# Substitutions in a nanobody directed at pyridoxamine 5'-phosphate oxidase

The target is pyridoxamine 5'-phosphate oxidase from an unclassified member of the Acidobacteriota.

Target sequence: MIKQLSQEQSRELLRKCRIGRLGCIAGDEPYVVPVSYIFDGECAYMHSLPGHKIYAMRAHPRACLQVDEIEDDLRWKSVLAFGHYEEITNQDERARALAFLLSRFPQLTPVESFIVEDAGAPAPIVFRIRISRLTGICEGD

Starting nanobody, numbered sequentially like the target: QVQLVESGGGLVQPGRSLRLSCAASGYTYDILSAAWYRQAPGKQRELVASIFEGDVTIYADSVKGRFTISRDNGKNTVYLQMNSLKPEDTAVYYCNVGIDTYWGQGTQVTVSS

The predicted pose of the binder on its target:
């Protein structure tokens, strides 16, 4: 039987998960990619190189983060977090958001580590989805 | 609605200690990210200390070894222990919960002979 998760249960799943699916509007098409994120109760924080999802969200900032926990076809939870893209450009704020990401992901990818430490490389784009609405569903006990 | 209220500021002599507190009333989630900033007269606001999930911390170079940020999620409170205070630590200190999400109104710290 499929049930709705409470807001609290939905936030708990967002806090627990580390990888989600970020949906955005790319012109007239939906565009979905996997992302690593950390959730602080209000926002999901991410970082990225410039690319299609960044350009799409700069043009149209509505986004949706989906996370799930699937044990099998009869036992699963899924949460959708709807919100708006906010690019973080203040130097101290960016450093704090990157440190927050590192608190969950202490070994960044080689590219991210290279960019953070290489003064000549483009700085990563740090952003958050400011979440305005959560919906959650589950099946099983 | 969330309100942050700082307390513990004041006038102290160099070398003394102060402990700042920031109570986050109405905040219904664990404080996973918090910071203290300060702003001296005529200067830009600067990050002093941050704390993240897993008690990961960062500090400004000027305060390392002297200041300690901490939190107590049972009391929805963030702290800044300030030891070996110097005149250059004189500023208004601001609490931040989240990353730029919620801000306090600030508490004055004055260190002078």
């Amino acid at each position: 039987m499929i049930k709705q998760l409470s807001q609290e249960q939905s936030r708990e799943l967002l806090r627990k998960c580390r990888i989600g699916r970020l949906g955005c509007i790319a012109g007239d098409e939906p565009y979905v990619v996997p992302v690593s994120y950390i959730f602080d109760g209000e926002c999901a924080y991410m970082h990225s190189l410039p690319g299609h999802k960044i350009y799409a969200m700069r043009a149209h900032p509505r986004a949706c983060l989906q996370v799930d926990e699937i044990e099998d076809d009869l036992r699963w939870k899924s949460v959708l977090a709807f919100g708006h893209y906010e690019e973080i450009t203040n130097q101290d704020e960016r450093a704090r958001a990157l440190a927050f990401l590192l608190s969950r992901f202490p070994q960044l990818t080689p590219v991210e580590s290279f960019i953070v430490e290489d003064a000549g490389a483009p700085a990563p784009i740090v952003f958050r989805i400011r979440i305005s609405r959560l919906t959650g569903i589950c099946e099983g006990d | 609605q969330v309100q942050l209220v700082e307390s513990g500021g004041g006038l102290v002599q160099p070398g003394r200690s102060l402990r700042l507190s920031c109570a986050a009333s109405g905040y219904t989630y664990d404080i996973l990210s918090a910071a203290w900033y300060r702003q001296a007269p005529g200067k830009q606001r600067e990050l002093v200390a941050s704390i993240f999930e897993g008690d990961v911390t960062i500090y400004a170079d000027s305060v390392k070894g002297r200041f300690t940020i901490s939190r107590d999620n049972g009391k929805n409170t963030v702290y800044l222990q300030m030891n070996s205070l110097k005149p250059e630590d004189t500023a208004v200190y601001y609490c931040n919960v989240g990353i730029d999400t919620y801000w306090g109104q600030g508490t004055q710290v004055t260190v002078s002979s």

All structures and effects reported here are computed predictions, not measurements.

## V56L+N96F

Binder Val56 rests against target Ser103, and binder Asn96 hydrogen-bonds to target Arg96. Following V56L+N96F, the complex shows severely impaired predicted binding, and no reliable pose emerges. Phenylalanine cannot keep the hydrogen bond and may crowd the arginine, although Leu56 could share the blame.

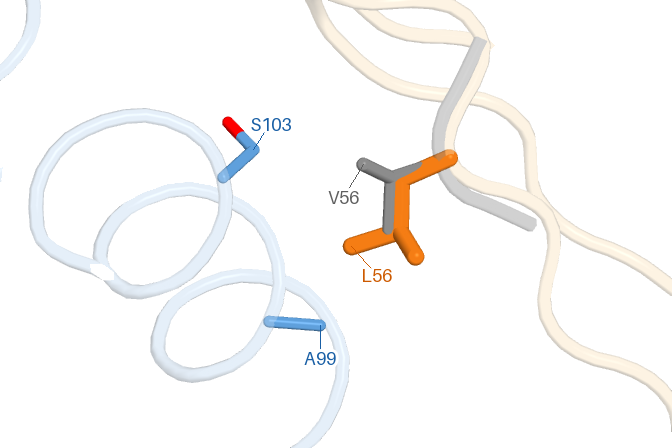
V56L laid onto the parent's pose near target Ala99 and Ser103, with the old side chain gray, the new one orange and target residues blue. These views use one predicted model apiece and draw its polar contacts as dashes; the text counts only contacts that most of the models share.

## D30H+Y102Q

Binder Asp30 forms a salt bridge with target Arg15, while binder Tyr102 lies against target Glu42 and hydrogen-bonds to it. The D30H+Y102Q variant is predicted to bind far worse, and its placement is uncertain. A negative charge and an aromatic ring disappear together, so neither loss can be singled out.

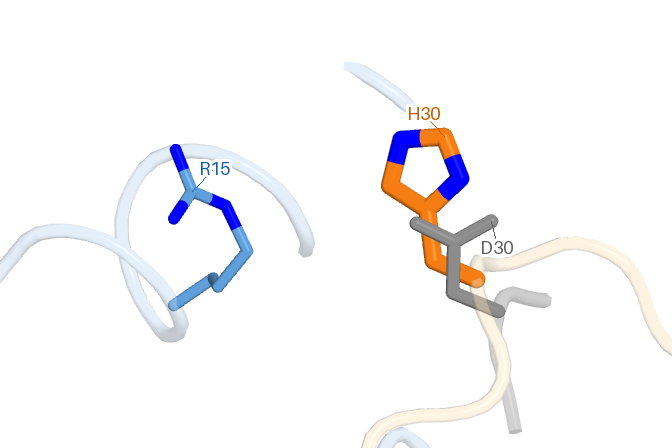
D30H beside target Arg15.

## G98N

The backbone of binder Gly98, in CDR3, hydrogen-bonds to target Arg96. It would seem that G98N leaves predicted affinity higher. Asn98 packs against target Asp40, while the backbone bond is no longer seen. The gain plausibly comes from a small polar side chain reaching surface that glycine cannot. This candidate becomes the parent sequence.

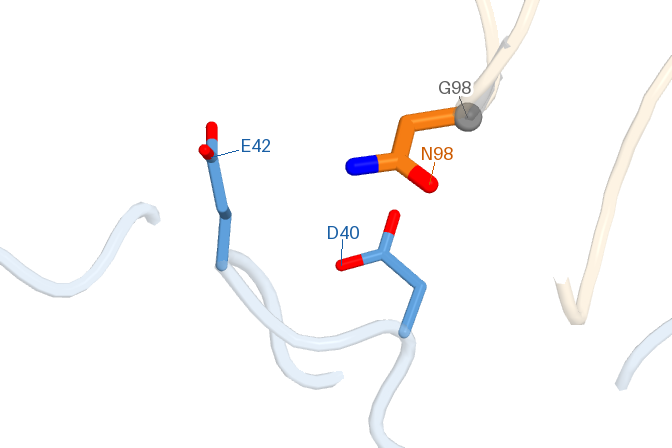
G98N with target Asp40 and Glu42.

## I58L+I99R

Binder Ile58 only grazes target Ala99. Binder Ile99 nestles among target Tyr45, Glu93, Arg96, Ala97 and Phe100, and its backbone hydrogen-bonds to target Arg128. Following I58L+I99R, modelled binding is greatly impaired, with no dependable arrangement of the chains. Arg99 is the likelier cause, since it brings positive charge to a partly hydrophobic pocket already flanked by arginines.

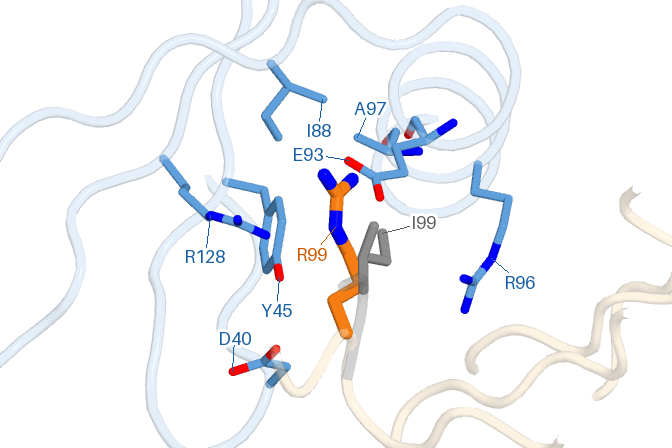
I99R laid onto the parent's pose among target residues including Tyr45, Glu93, Arg96 and Arg128.

## S50Y+I58L+Y102D

Binder Ser50 hydrogen-bonds to target Arg96, binder Ile58 brushes target Ala99, and binder Tyr102 engages target Glu42. The S50Y+I58L+Y102D variant is expected to bind much worse, and its position is unresolved. Tyr50 may be too bulky beside the arginine, and Asp102 would face a like charge.

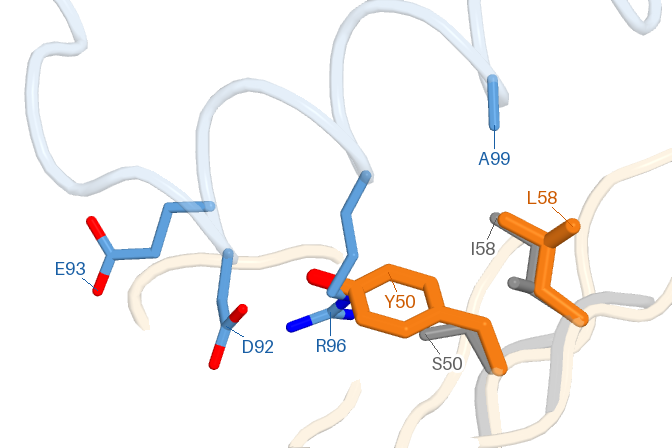
S50Y and I58L laid onto the parent's pose near target Asp92, Glu93, Arg96 and Ala99.

## Y29S+I99N+Y102L

Binder Tyr29 covers target Arg11, Arg15, Phe39, Asp40 and Gly41. Binder Ile99 occupies the pocket by target Tyr45, and binder Tyr102 bonds to target Glu42. It would seem that Y29S+I99N+Y102L leaves predicted affinity far lower. No credible complex forms, perhaps because packing is stripped from separate sites at once.

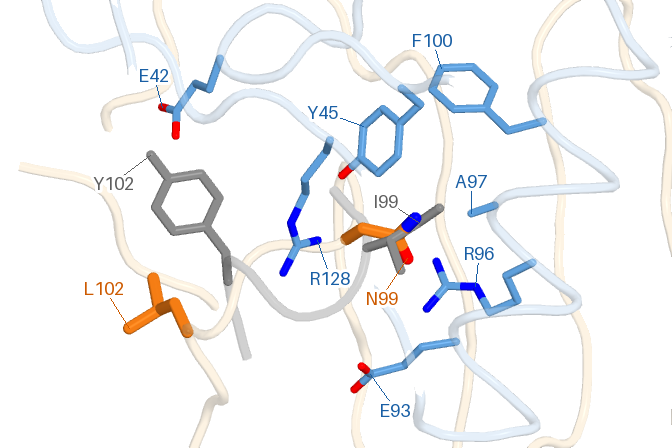
I99N and Y102L laid onto the parent's pose near target Glu42, Tyr45, Arg96 and Phe100.

## S33V+N98Q+Y102G

Binder Ser33 hydrogen-bonds to target Arg96 and touches target Phe100. Binder Asn98 and Tyr102 meet target Asp40 and Glu42, respectively. Following S33V+N98Q+Y102G, computed binding is sharply impaired, and the pose is in doubt. Glycine removes the whole side chain facing Glu42, a plausible cause, though the other substitutions may contribute.

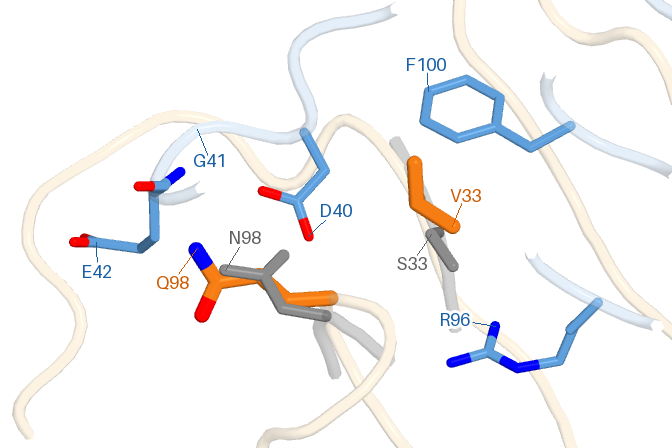
N98Q and S33V near target Asp40, Glu42, Arg96 and Phe100.

## L32F+S33I+F52L

Binder Leu32 contacts target Arg15 and Phe100, binder Ser33 bonds to target Arg96, and binder Phe52 lies on target Arg96, Ala99 and Phe100. The L32F+S33I+F52L variant is predicted to bind about as well as the parent.

Phe32 additionally reaches target Asp40, Ile33 trades the hydrogen bond for packing, and Leu52 loses touch with Arg96. Binder Tyr29 gains a hydrogen bond to target Arg11 but gives up much of its packing. Gains and losses appear to cancel, and the parent sequence stands.

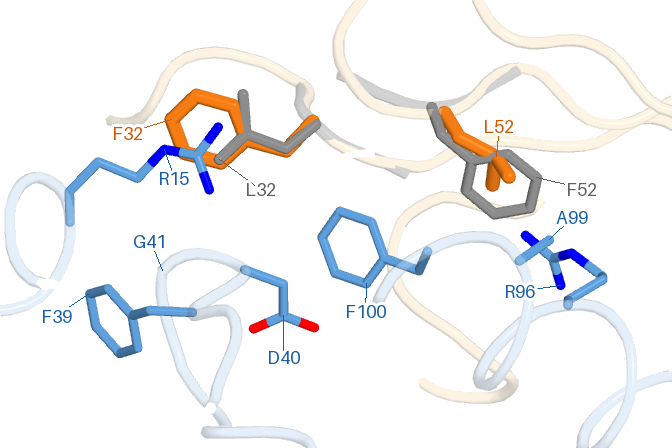
L32F and F52L with target Arg15, Asp40, Arg96, Ala99 and Phe100.

## L32R+Y102Q

Binder Leu32 sits between target Arg15 and Phe100, and binder Tyr102 pairs with target Glu42. It would seem that L32R+Y102Q leaves expected affinity much lower, with no trustworthy pose. Arg32 may be repelled by target Arg15, but the loss of Tyr102 offers an equally reasonable explanation.

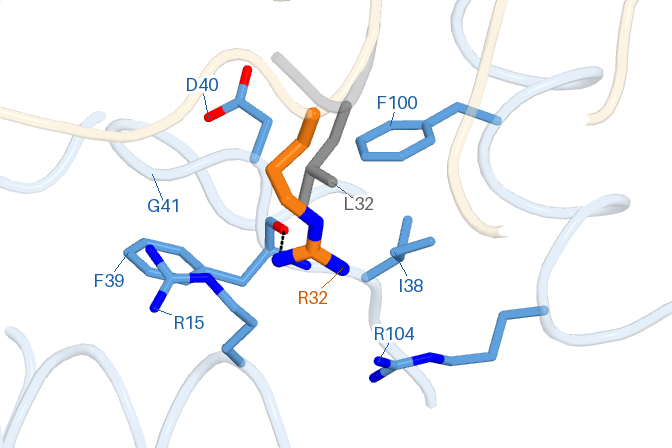
L32R near target Arg15, Asp40, Phe100 and Arg104.

## Y29F+F52Y+N98G

Binder Tyr29 covers the patch around target Arg11 and Phe39, binder Phe52 packs against target Arg96, Ala99 and Phe100, and binder Asn98 touches target Asp40. Following Y29F+F52Y+N98G, the complex shows improved predicted binding.

Phe29 keeps the same partners, suggesting that the ring matters more than the hydroxyl. Tyr52 and the restored Gly98 backbone both hydrogen-bond to Arg96, while binder Ser50 ceases to. Binder Asp100 gains a salt bridge to that arginine, and binder Glu53 reaches target Ile38 and Ser103. Better polar pairing around Arg96 may explain the gain, though no substitution is isolated. This becomes the parent sequence.

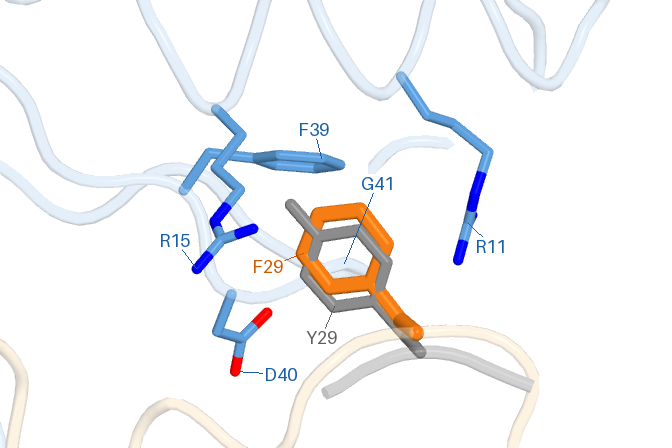
Y29F against target Arg11, Arg15, Phe39, Asp40 and Gly41.

## S50Q+Y102S

Binder Ser50 now only skims target Arg96, while binder Tyr102 still holds target Glu42. The S50Q+Y102S variant is modelled as binding far worse and finds no convincing position. Serine is probably too short to replace the tyrosine, and Gln50 may crowd the groups around Arg96.

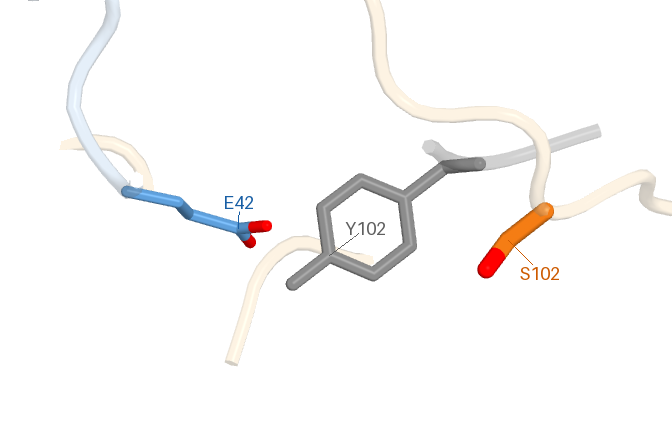
Y102S beside target Glu42.

## D30L+Y52L+D100P

Binder Asp30 pairs with target Arg15. Binder Tyr52 and Asp100 both bond to target Arg96, with Asp100 also close to target Glu93. It would seem that D30L+Y52L+D100P leaves computed affinity far lower, and the geometry is uncertain. Leu52 was tolerated in another combination, so suspicion falls on the combined loss of polar contacts or on proline distorting CDR3.

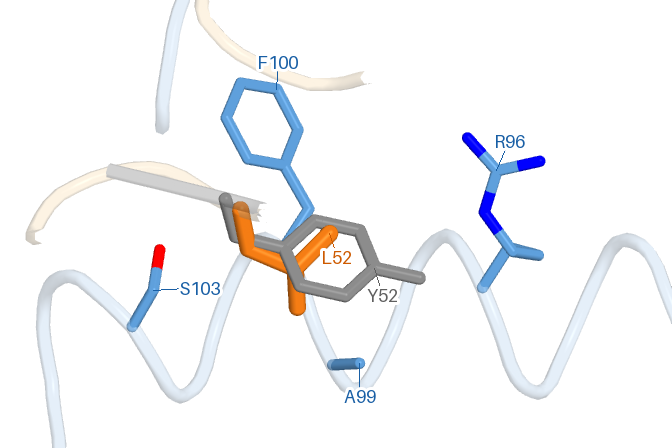
Y52L laid onto the parent's pose near target Arg96, Ala99, Phe100 and Ser103.

## D30P+D100N

Binder Asp30 forms its salt bridge with target Arg15. Binder Asp100 forms another with target Arg96 but sits against the negatively charged target Glu93. Following D30P+D100N, predicted binding improves.

Asn100 hydrogen-bonds to Arg96 and still packs on Glu93, presumably without the repulsion. Pro30 scarcely meets Arg15, so that salt bridge is dispensable here, and binder Tyr37 gains a hydrogen bond to target Asp92. Charge relief is a plausible reason, although proline may also steady CDR1. Both substitutions enter the parent sequence.

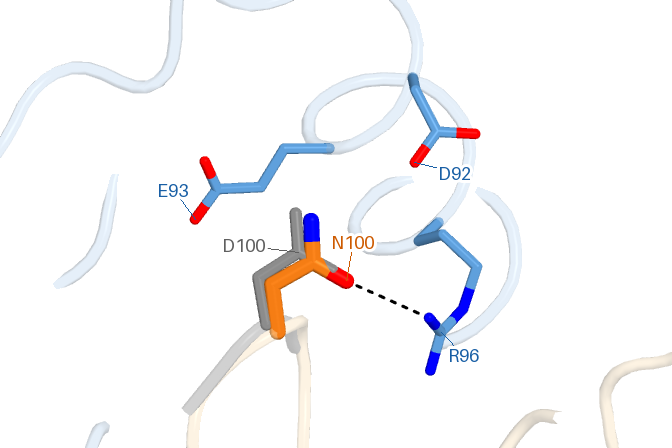
D100N with target Asp92, Glu93 and Arg96.

## F29G+Y52F+G54N

Binder Phe29 spans target Arg11, Arg15 and Phe39 through Gly41, binder Tyr52 hydrogen-bonds to target Arg96, and binder Gly54 has no consistent partner. The F29G+Y52F+G54N variant is predicted to bind much worse.

Gly29 retains only a faint contact with Arg15. Phe52 packs without the hydrogen bond, binder Ser33 also loses its bond to Arg96, and Asn54 bonds to the backbone of target Ser103. Since earlier parents carried Phe52, the missing ring at position 29 is the leading suspect.

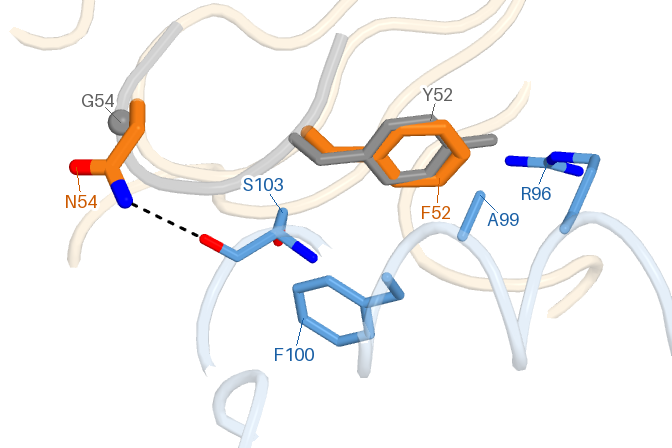
Y52F and G54N near target Arg96, Ala99, Phe100 and Ser103.

## Y27N+A35G+Y52T

Binder Tyr27 hydrogen-bonds to the backbone of target Asp40, binder Ala35 lightly touches target Arg96, and binder Tyr52 bonds to that arginine. It would seem that Y27N+A35G+Y52T leaves predicted affinity far lower.

Asn27 has no lasting contact, and Gly35 remains marginal. Thr52 keeps target Ala99 and Phe100 but loses Arg96. Binder Ser33 and Tyr37 also lose hydrogen bonds, to target Arg96 and Asp92 respectively. The shorter side chains probably loosen several attachments together, and the parent sequence is retained.

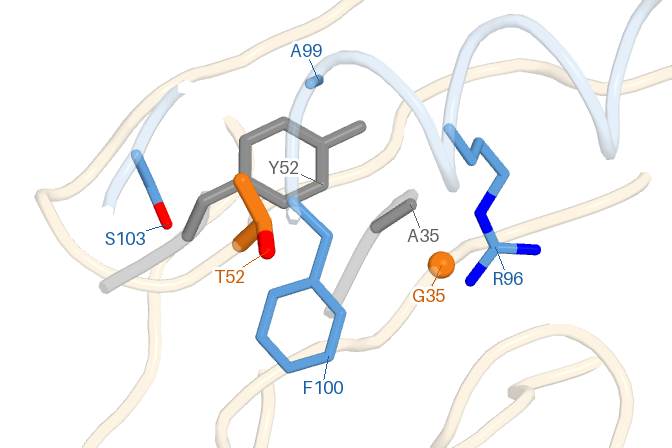
Y52T and A35G near target Arg96, Ala99, Phe100 and Ser103.

## The resulting design and the target's preferences

The best design carries Y29F+D30P+F52Y+D100N. It is predicted to bind far better than the starting nanobody, with a confidently modelled interface.

Final sequence: QVQLVESGGGLVQPGRSLRLSCAASGYTFPILSAAWYRQAPGKQRELVASIYEGDVTIYADSVKGRFTISRDNGKNTVYLQMNSLKPEDTAVYYCNVGINTYWGQGTQVTVSS

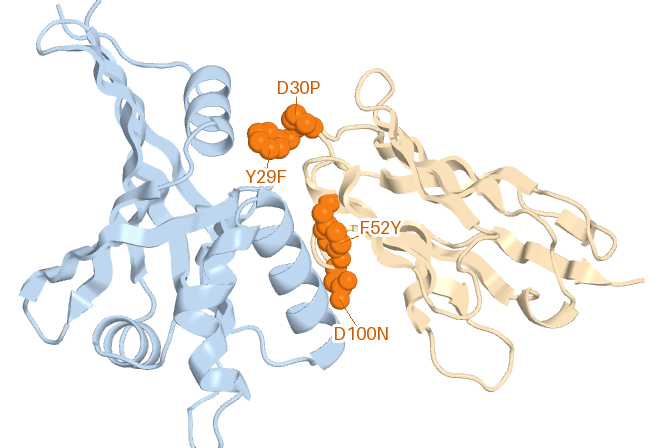
The final complex, with the target pale blue, the binder pale orange and side chains that differ from the start as orange spheres.

The predictions favor surrounding target Arg96 with neutral hydrogen-bonding groups: binder Ser33, Tyr37, Tyr52, Asn96, Asn100 and the Gly98 backbone. An amide at binder position 100 appears to suit the neighboring target Glu93, and position 30 needs no negative charge.

They also favor an aromatic ring at binder position 29, over target Arg11, Arg15 and Phe39, and hydrophobic side chains at positions 32 and 99, beside target Phe100. Binder Tyr27 and Tyr102 hold target Asp40 and Glu42, and binder Glu53 pairs with target Arg104. Every candidate replacing Ile99 or Tyr102 fares far worse, although neither is ever changed alone.

On the same combined evidence, the predictions argue against shrinking binder residues 27, 29 or 102, adding bulk at 50 or 96, and placing arginine at 32 or 99, next to the target's own positive charges.